Side-chain choices for a minibinder against a DUF2236 domain-containing protein

How can a small helical protein cover a greasy patch that is ringed by arginines? That was the problem posed by this site on a DUF2236 domain-containing protein from Actinomycetota, where nonpolar side chains sit beside charged groups that need water or a partner. All structures and outcomes here were computed by a predictive model, and none was measured.

Target sequence: MEHVATAHELTHATIRPWRDPVVDGRGHDPRSVYAERYWLSVIGPTATLIMRRFADEFDHAPDGFVIDLAHTATTMGLSYTKGQHSPFGKALHRCVMFGLAQPTPDGFTVRRILPNVAQRHLSRLPDDVQQSHYDWARRTIRLDRRQIEQQLIRLGVTPGAAARASEAAALAL

Starting binder: SEEEEAQAQAKEDMDAIVKAFAPIFDDEDRAALQKLREVYADNPADNMGDLVLDLLVLVEDWAER

Computed backbone of the complex, before any changes:
Amino acid sequence: MEHVATAHELTHATIRPWRDPVVDGRGHDPRSVYAERYWLSVIGPTATLIMRRFADEFDHAPDGFVIDLAHTATTMGLSYTKGQHSPFGKALHRCVMFGLAQPTPDGFTVRRILPNVAQRHLSRLPDDVQQSHYDWARRTIRLDRRQIEQQLIRLGVTPGAAARASEAAALAL
Amino acid sequence: SEEEEAQAQAKEDMDAIVKAFAPIFDDEDRAALQKLREVYADNPADNMGDLVLDLLVLVEDWAER
Repeated sequence: MEHVATAHELTHATIRPWRDPVVDGRGHDPRSVYAERYWLSVIGPTATLIMRRFADEFDHAPDGFVIDLAHTATTMGLSYTKGQHSPFGKALHRCVMFGLAQPTPDGFTVRRILPNVAQRHLSRLPDDVQQSHYDWARRTIRLDRRQIEQQLIRLGVTPGAAARASEAAALAL
Repeated sequence: SEEEEAQAQAKEDMDAIVKAFAPIFDDEDRAALQKLREVYADNPADNMGDLVLDLLVLVEDWAER
């Protein structure tokens, strides 16, 4: 938004890592099954491939690298003759729209590690994909019964309901 | 019966829990909340655990925004 046009006016873009300690510690590699299963259906195949290629390049250049925008687009079978309105430019914009990149005056900061797909984006996907994501996410819960009970009480659930529900949740873990 | 009482209690608990979670979310995420309730409502006693775990997933995801 604020500097997307500047980035697309350039012949070259500097791609730097977007450092986010919370996401970096618990998120997903753009090349992972999670990204293929959940992010692909949200941002589409071109934007997913862009994120995967940037992840590959970050392995060799962890502090950042420079791309030729038209050349990079061509290596993906895409034109860049209309800058940000070209297919490659539109896919970069999708990465920005979905919080996977931020425009800068000379290019972008780009996530090396992807967050979980937000619920508002998941809700637009087919029911079986949404359920698959819940099944996956439940396996990452590290709370015990008492902690679950306390979370429910903190949210305003009555003590009796919280005790019964937390016991059921602990059995389901 | 004992089974009917257990399902009735679980139904009551499920309704209360969904209600407690609802204020956290905007309209789109509330639709997800209601969909989770619908998925599990047929057998509330059997499904309470899964519902709670899925709701905790929703809260965690929302907090990251």

The binder had 65 residues in three helices. Helix 1 lay along target L155, V157 and R164, helix 2 reached target Q119 and Y134, and helix 3 crossed target Y134, R138 and A169. Each mutant was made from, and compared with, the best design so far, called the template. Mutations always refer to the binder.

The first mutant, E28->L with A63->E, was predicted to be tolerated. On helix 2, E28 had grazed target R120 and R124, whereas the leucine found no stable partner. On helix 3, E63 only brushed target R154 and its neighbors. The starting design remained the template.

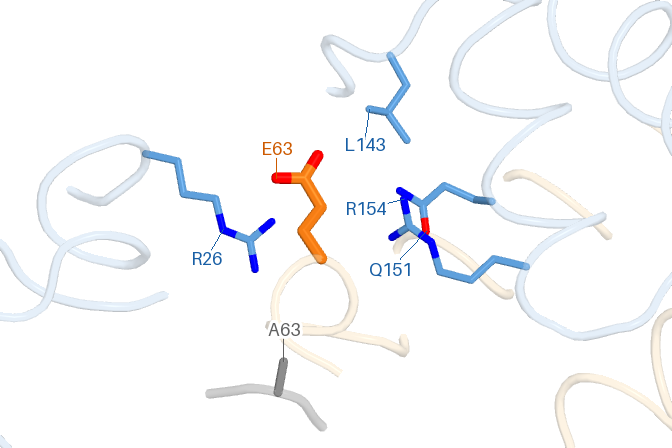
A63->E near target R26, L143, Q151 and R154, with the old binder laid onto the new pose (old side chain gray, new orange, target blue). Throughout, dashed lines are the polar contacts of just the one model drawn; some don't hold up in repeat predictions, and the text doesn't count them.

With I17->F and E64->W, predicted affinity fell sharply. F17 on helix 1 kept the contact with target V157 and added A165, while W64 on helix 3 replaced a loosely engaged glutamate and lay against target V22, V23, R26 and P115. These added contacts did not explain the loss.

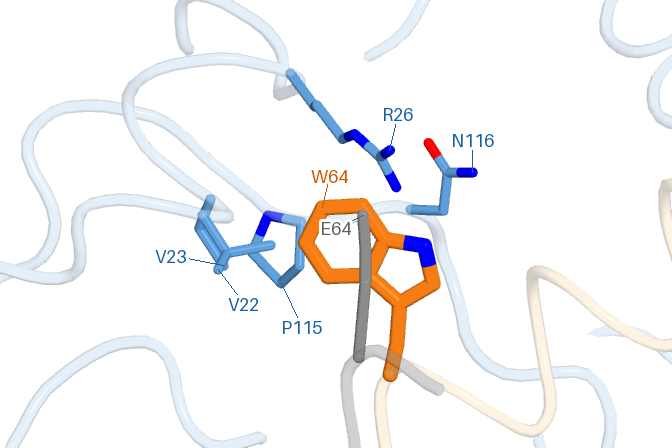
E64->W beside target V22, V23, R26 and P115.

Combining E28->L with V39->K was predicted to be advantageous. This time L28 rested against target R120, and K39, also on helix 2, hydrogen-bonded to target Q131, where valine had made no lasting contact. Lysine offers the reach and polar tip that valine lacks, which may have mattered, though neither mutation was tested alone. Both were carried into the new template.

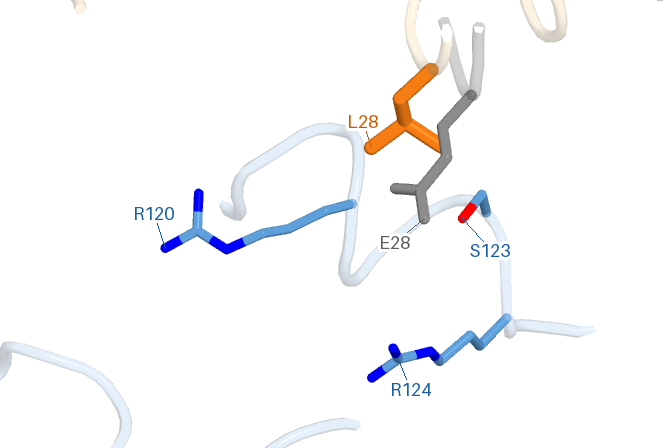
E28->L beside target R120, S123 and R124.

L53->M with D54->V, both on helix 3, lowered predicted affinity. L53 had nestled among target R138, I141, A169, A172 and L173, and methionine retained only I141 and A169. V54 still touched target Y134 but could not replace the aspartate's salt bridge to R138, and the binder shifted. Poorer packing and the missing charge may both have contributed.

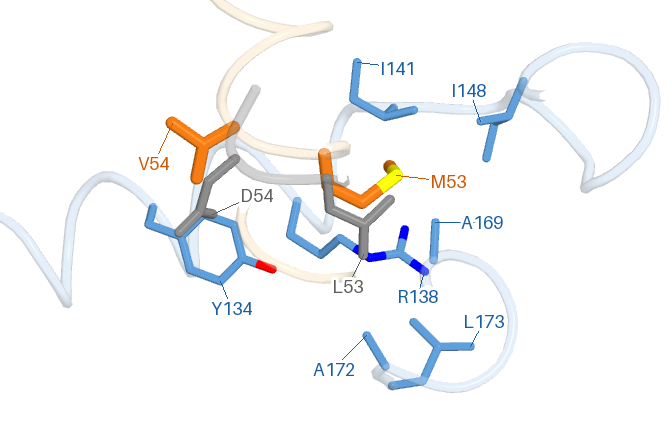
L53->M and D54->V among target Y134, R138, I141 and A169.

At the same positions, L53->Y with D54->N was predicted to be damaging. Tyrosine reached target I148 and hydrogen-bonded to the backbone of A169, but gave up A172 and L173. Asparagine, shaped like aspartate yet neutral, lost the salt bridge to target R138. The binder shifted again, and its new contacts apparently did not make up the difference.

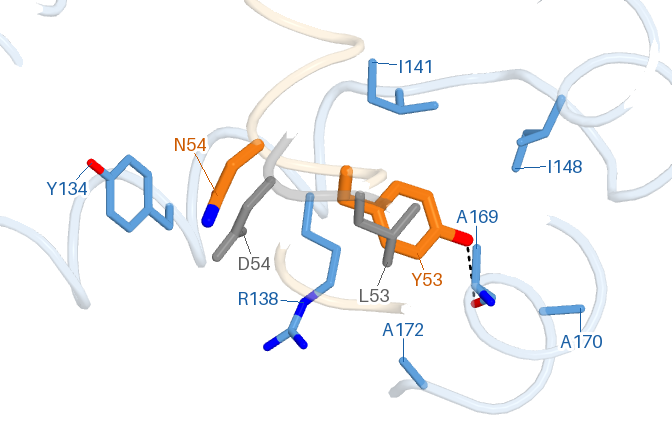
L53->Y and D54->N among target Y134, R138, I148 and A169.

Predicted affinity fell for K39->I with E64->I. The hydrogen bond from K39 to target Q131 disappeared, as did the salt bridge that E64 made with target R26 in this template. Isoleucine's side chain can form neither, a plausible reason for the decline.

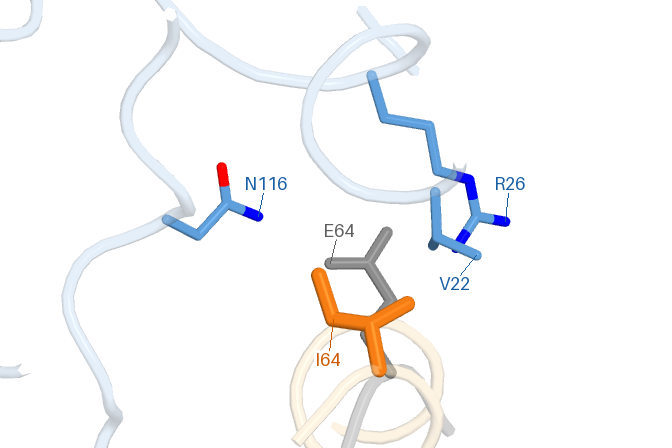
E64->I near target V22, R26 and N116.

The mutant carrying I24->Y and G49->V was predicted to be severely damaging, and the binder could not be placed reliably. In the template, I24 on helix 1 touched target L155, and G49 on helix 3 lay close to target A168, A169 and A172. Either larger residue might have crowded the interface, but the uncertain structure could not settle this.

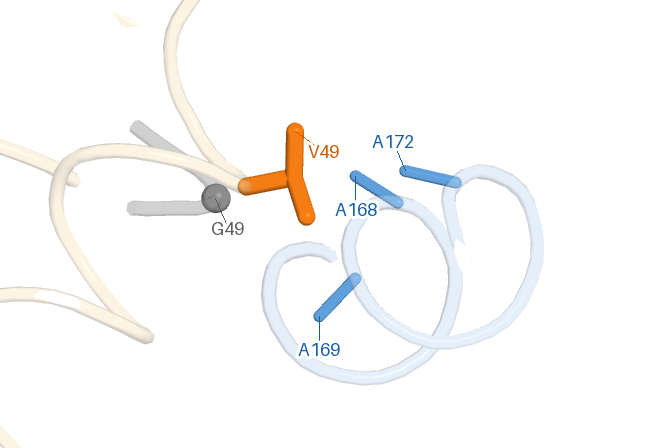
G49->V beside target A168, A169 and A172.

L28->A together with D61->S left predicted affinity essentially unchanged. Alanine lost the contact with target R120, while S61 on helix 3 skimmed target V117, A118 and Q119 much as aspartate had in the template. The bond from K39 to target Q131 also vanished, suggesting that these outer contacts were not indispensable. The template was kept.

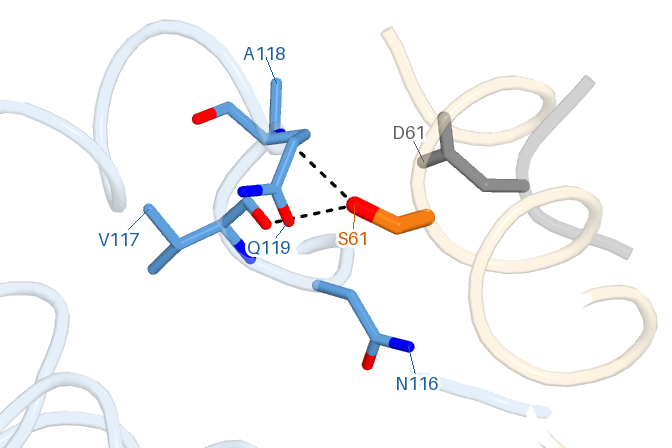
D61->S alongside target V117, A118 and Q119.

On helix 1, D13->Q with I17->V brought a steep fall in predicted affinity. D13 had touched target A161 and formed a salt bridge with R164, while I17 covered target V157. The mutant docked differently, with Q13 just reaching target L171 and V17 against target A168. Removing a charge while trimming a nonpolar neighbor may have left this helix poorly anchored.

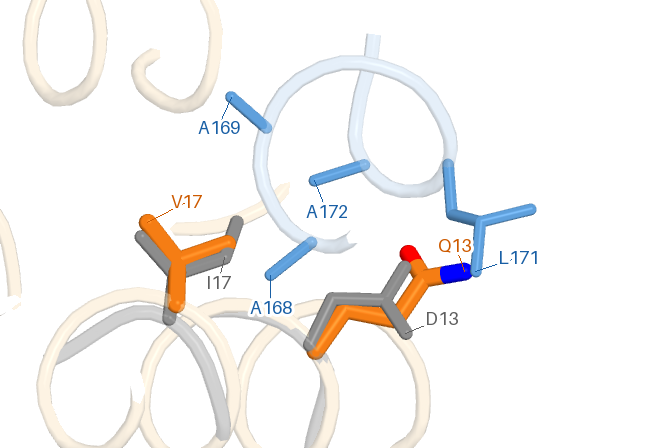
I17->V and D13->Q near target A168, A169, L171 and A172, with the old binder laid onto the new pose.

Pairing I17->F with D54->M was predicted to be strongly damaging. The phenylalanine spread from target V157 onto A161 and A165, and methionine stayed on target Y134 without the salt bridge to R138. The binder also shifted. Both mutants containing F17 fared very poorly, hinting that the ring was too bulky, though each carried another mutation.

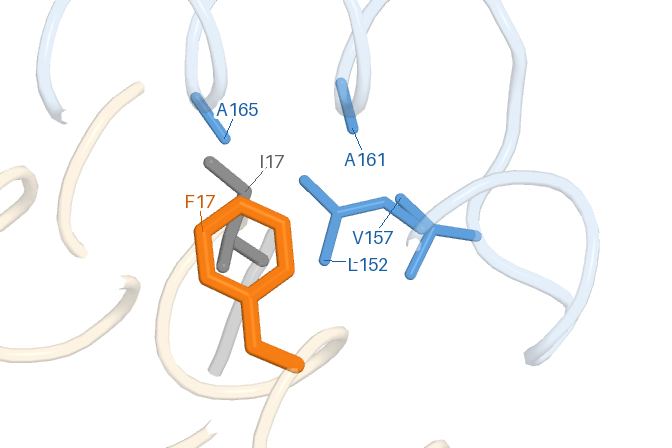
I17->F among target L152, V157, A161 and A165.

For I17->V with K35->I, predicted affinity dropped. The shorter valine made only glancing contact with target V157, and I35 on helix 2 lost the lysine's salt bridge to target D127. Taken with the phenylalanine mutants, this suggested that isoleucine was a good size for position 17, although the lost charge could also account for the result.

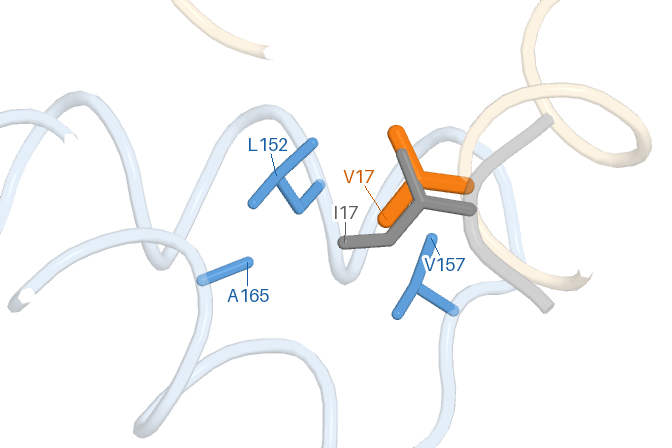
I17->V near target L152, V157 and A165.

D13->Q with V57->W reduced predicted affinity greatly, and no dependable binding arrangement emerged. Glutamine removed the charge that had paired with target R164, while tryptophan put a large, rigid ring on helix 3 where valine had met target Y134, A137 and R138. Their contributions could not be separated.

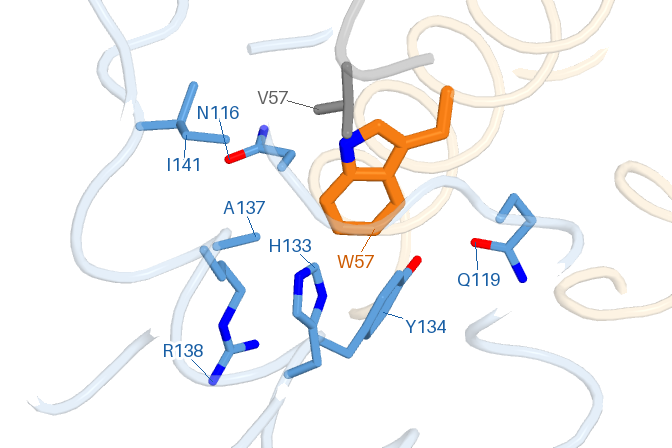
V57->W among target H133, Y134, A137 and R138.

The combination of F21->V and L53->E was predicted to be highly damaging. On helix 1, V21 kept target L155 but lost L152. E53 gained a salt bridge to target R138 while abandoning I141, A169, A172 and L173. A carboxylate is costly to pull out of water, so the new ion pair was probably a poor trade for leucine's packing.

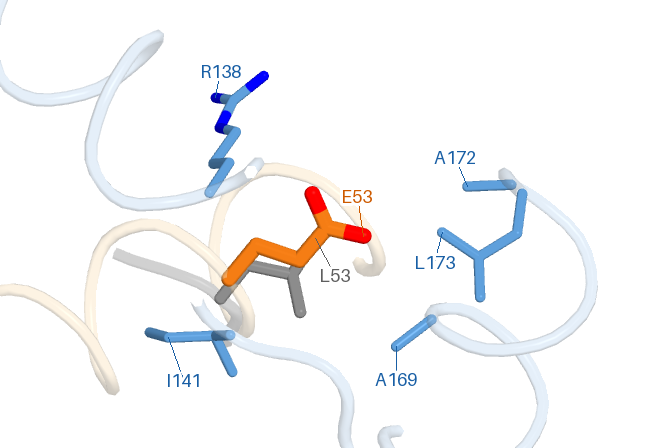
L53->E among target R138, I141, A169, A172 and L173.

D13->E with D50->Q caused predicted affinity to fall. E13 preserved the contact with target A161 and the salt bridge to R164, although binder Q9 left that arginine. On helix 3, Q50 still touched target R138 but lacked the earlier salt bridge and backbone hydrogen bond. The contacts pointed toward position 50 without clearing the longer acid at 13.

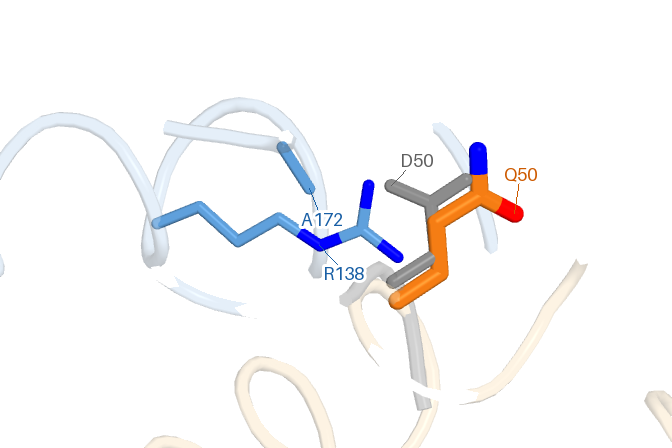
D50->Q beside target R138 and A172.

With F21->L and A63->E, predicted affinity rose. L21 held on to target L155 while releasing L152, and E63 formed a salt bridge with target R154, where alanine had had no partner. Binder A20 moved from target L155 to G156 and V157. Since E63 had made no such bridge in the first mutant, the smaller residue at 21 may have helped it settle into range. This mutant became the template.

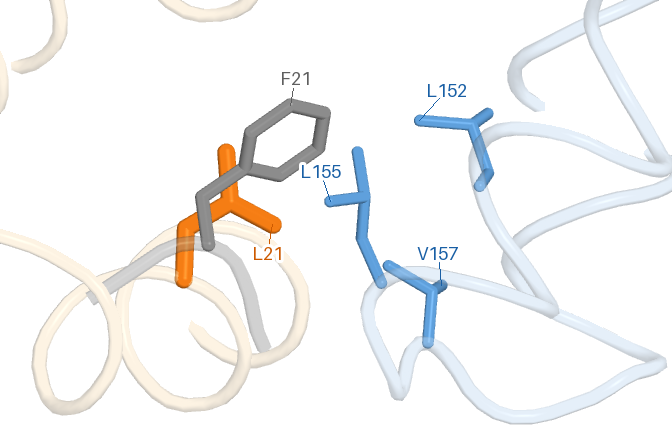
F21->L beside target L152, L155 and V157.

G49->I with D54->N was predicted to be very damaging, leaving the binder's placement unresolved. Asparagine removed a charge facing target R138, and isoleucine added bulk opposite target A168, A169 and A172. Both mutants that replaced G49 lacked a reliable placement, whereas an earlier N54 mutant had still docked, so the helices may have needed glycine to approach closely.

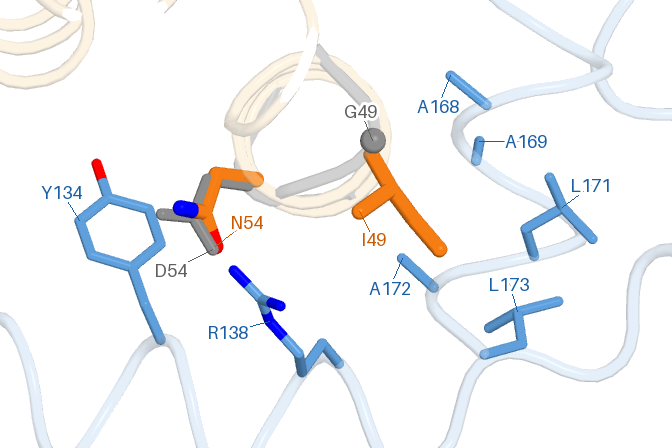
G49->I and D54->N near target Y134, R138, A168 and A172, with the mutant laid onto the earlier design's pose.

Q9->I with V57->R was predicted to be tolerated. I9 on helix 1 leaned on target R164 as glutamine had. R57 kept target Y134 and A137 but lost R138. Arginine's flexible hydrocarbon stem can stand in for a nonpolar residue, perhaps more easily than the rigid tryptophan tried here. The template stayed as it was.

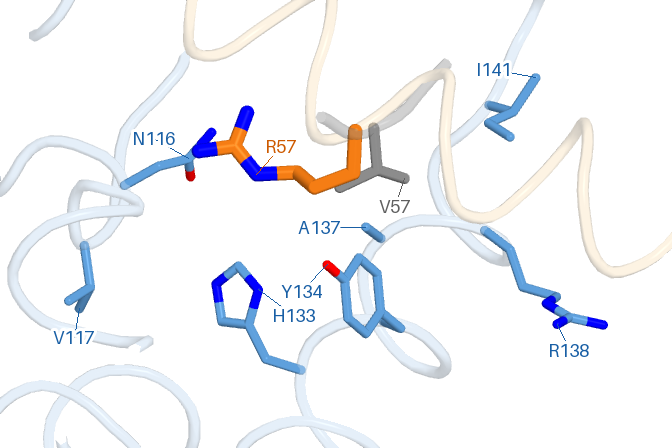
V57->R among target H133, Y134, A137 and R138.

Predicted affinity declined with D13->Q and W62->L. Q13 still touched target R164 but lost the salt bridge and the contact with A161. Position 62 on helix 3 had no persistent target contact as either residue. The missing charge was the more visible explanation, though tryptophan might have supported the binder's own fold.

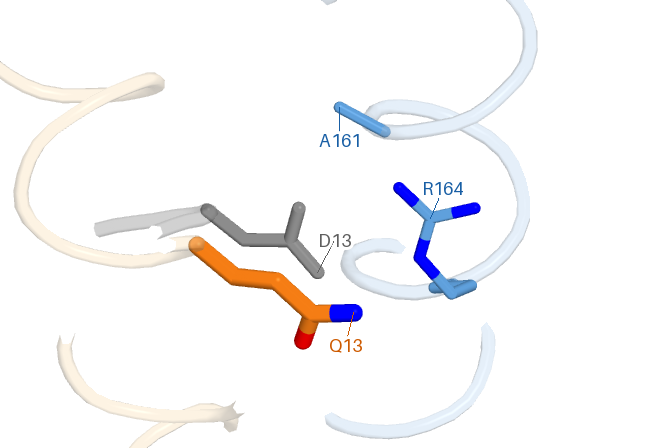
D13->Q beside target A161 and R164.

The best design overall carried F21->L, E28->L, V39->K and A63->E. Its predicted affinity was far above that of the start, and its interface was modelled with confidence.

Final binder: SEEEEAQAQAKEDMDAIVKALAPIFDDLDRAALQKLREKYADNPADNMGDLVLDLLVLVEDWEER

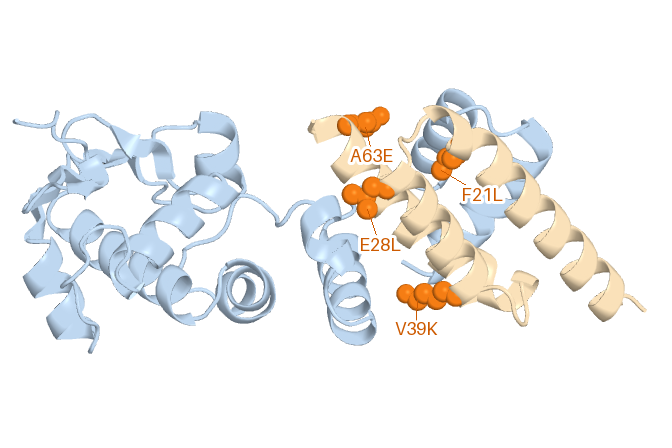
The whole final complex, with the target pale blue, the binder pale orange and side chains that differ from the start as orange spheres.

Because mutations came in pairs, the preferences at single positions remain inferences. The predictions favored medium-sized aliphatic side chains on the nonpolar patch: binder L53 among target I141, A169, A172 and L173, binder I17 on target V157, and binder L21 and I24 on target L155. They also favored glycine at 49, opposite the target's alanines.

Around that patch, the predictions favored acids facing arginines, with D13 at target R164, D50 and D54 at target R138, and E63 at target R154. Lysines at 35 and 39 suited target D127 and Q131, while binder positions 9, 28 and 61 accepted substitutions, and 57 took valine or arginine. The changes to avoid were neutralizing the acids at 13, 50 or 54, replacing L53, adding bulk at 49, and putting aromatic rings at 17, 24 or 57.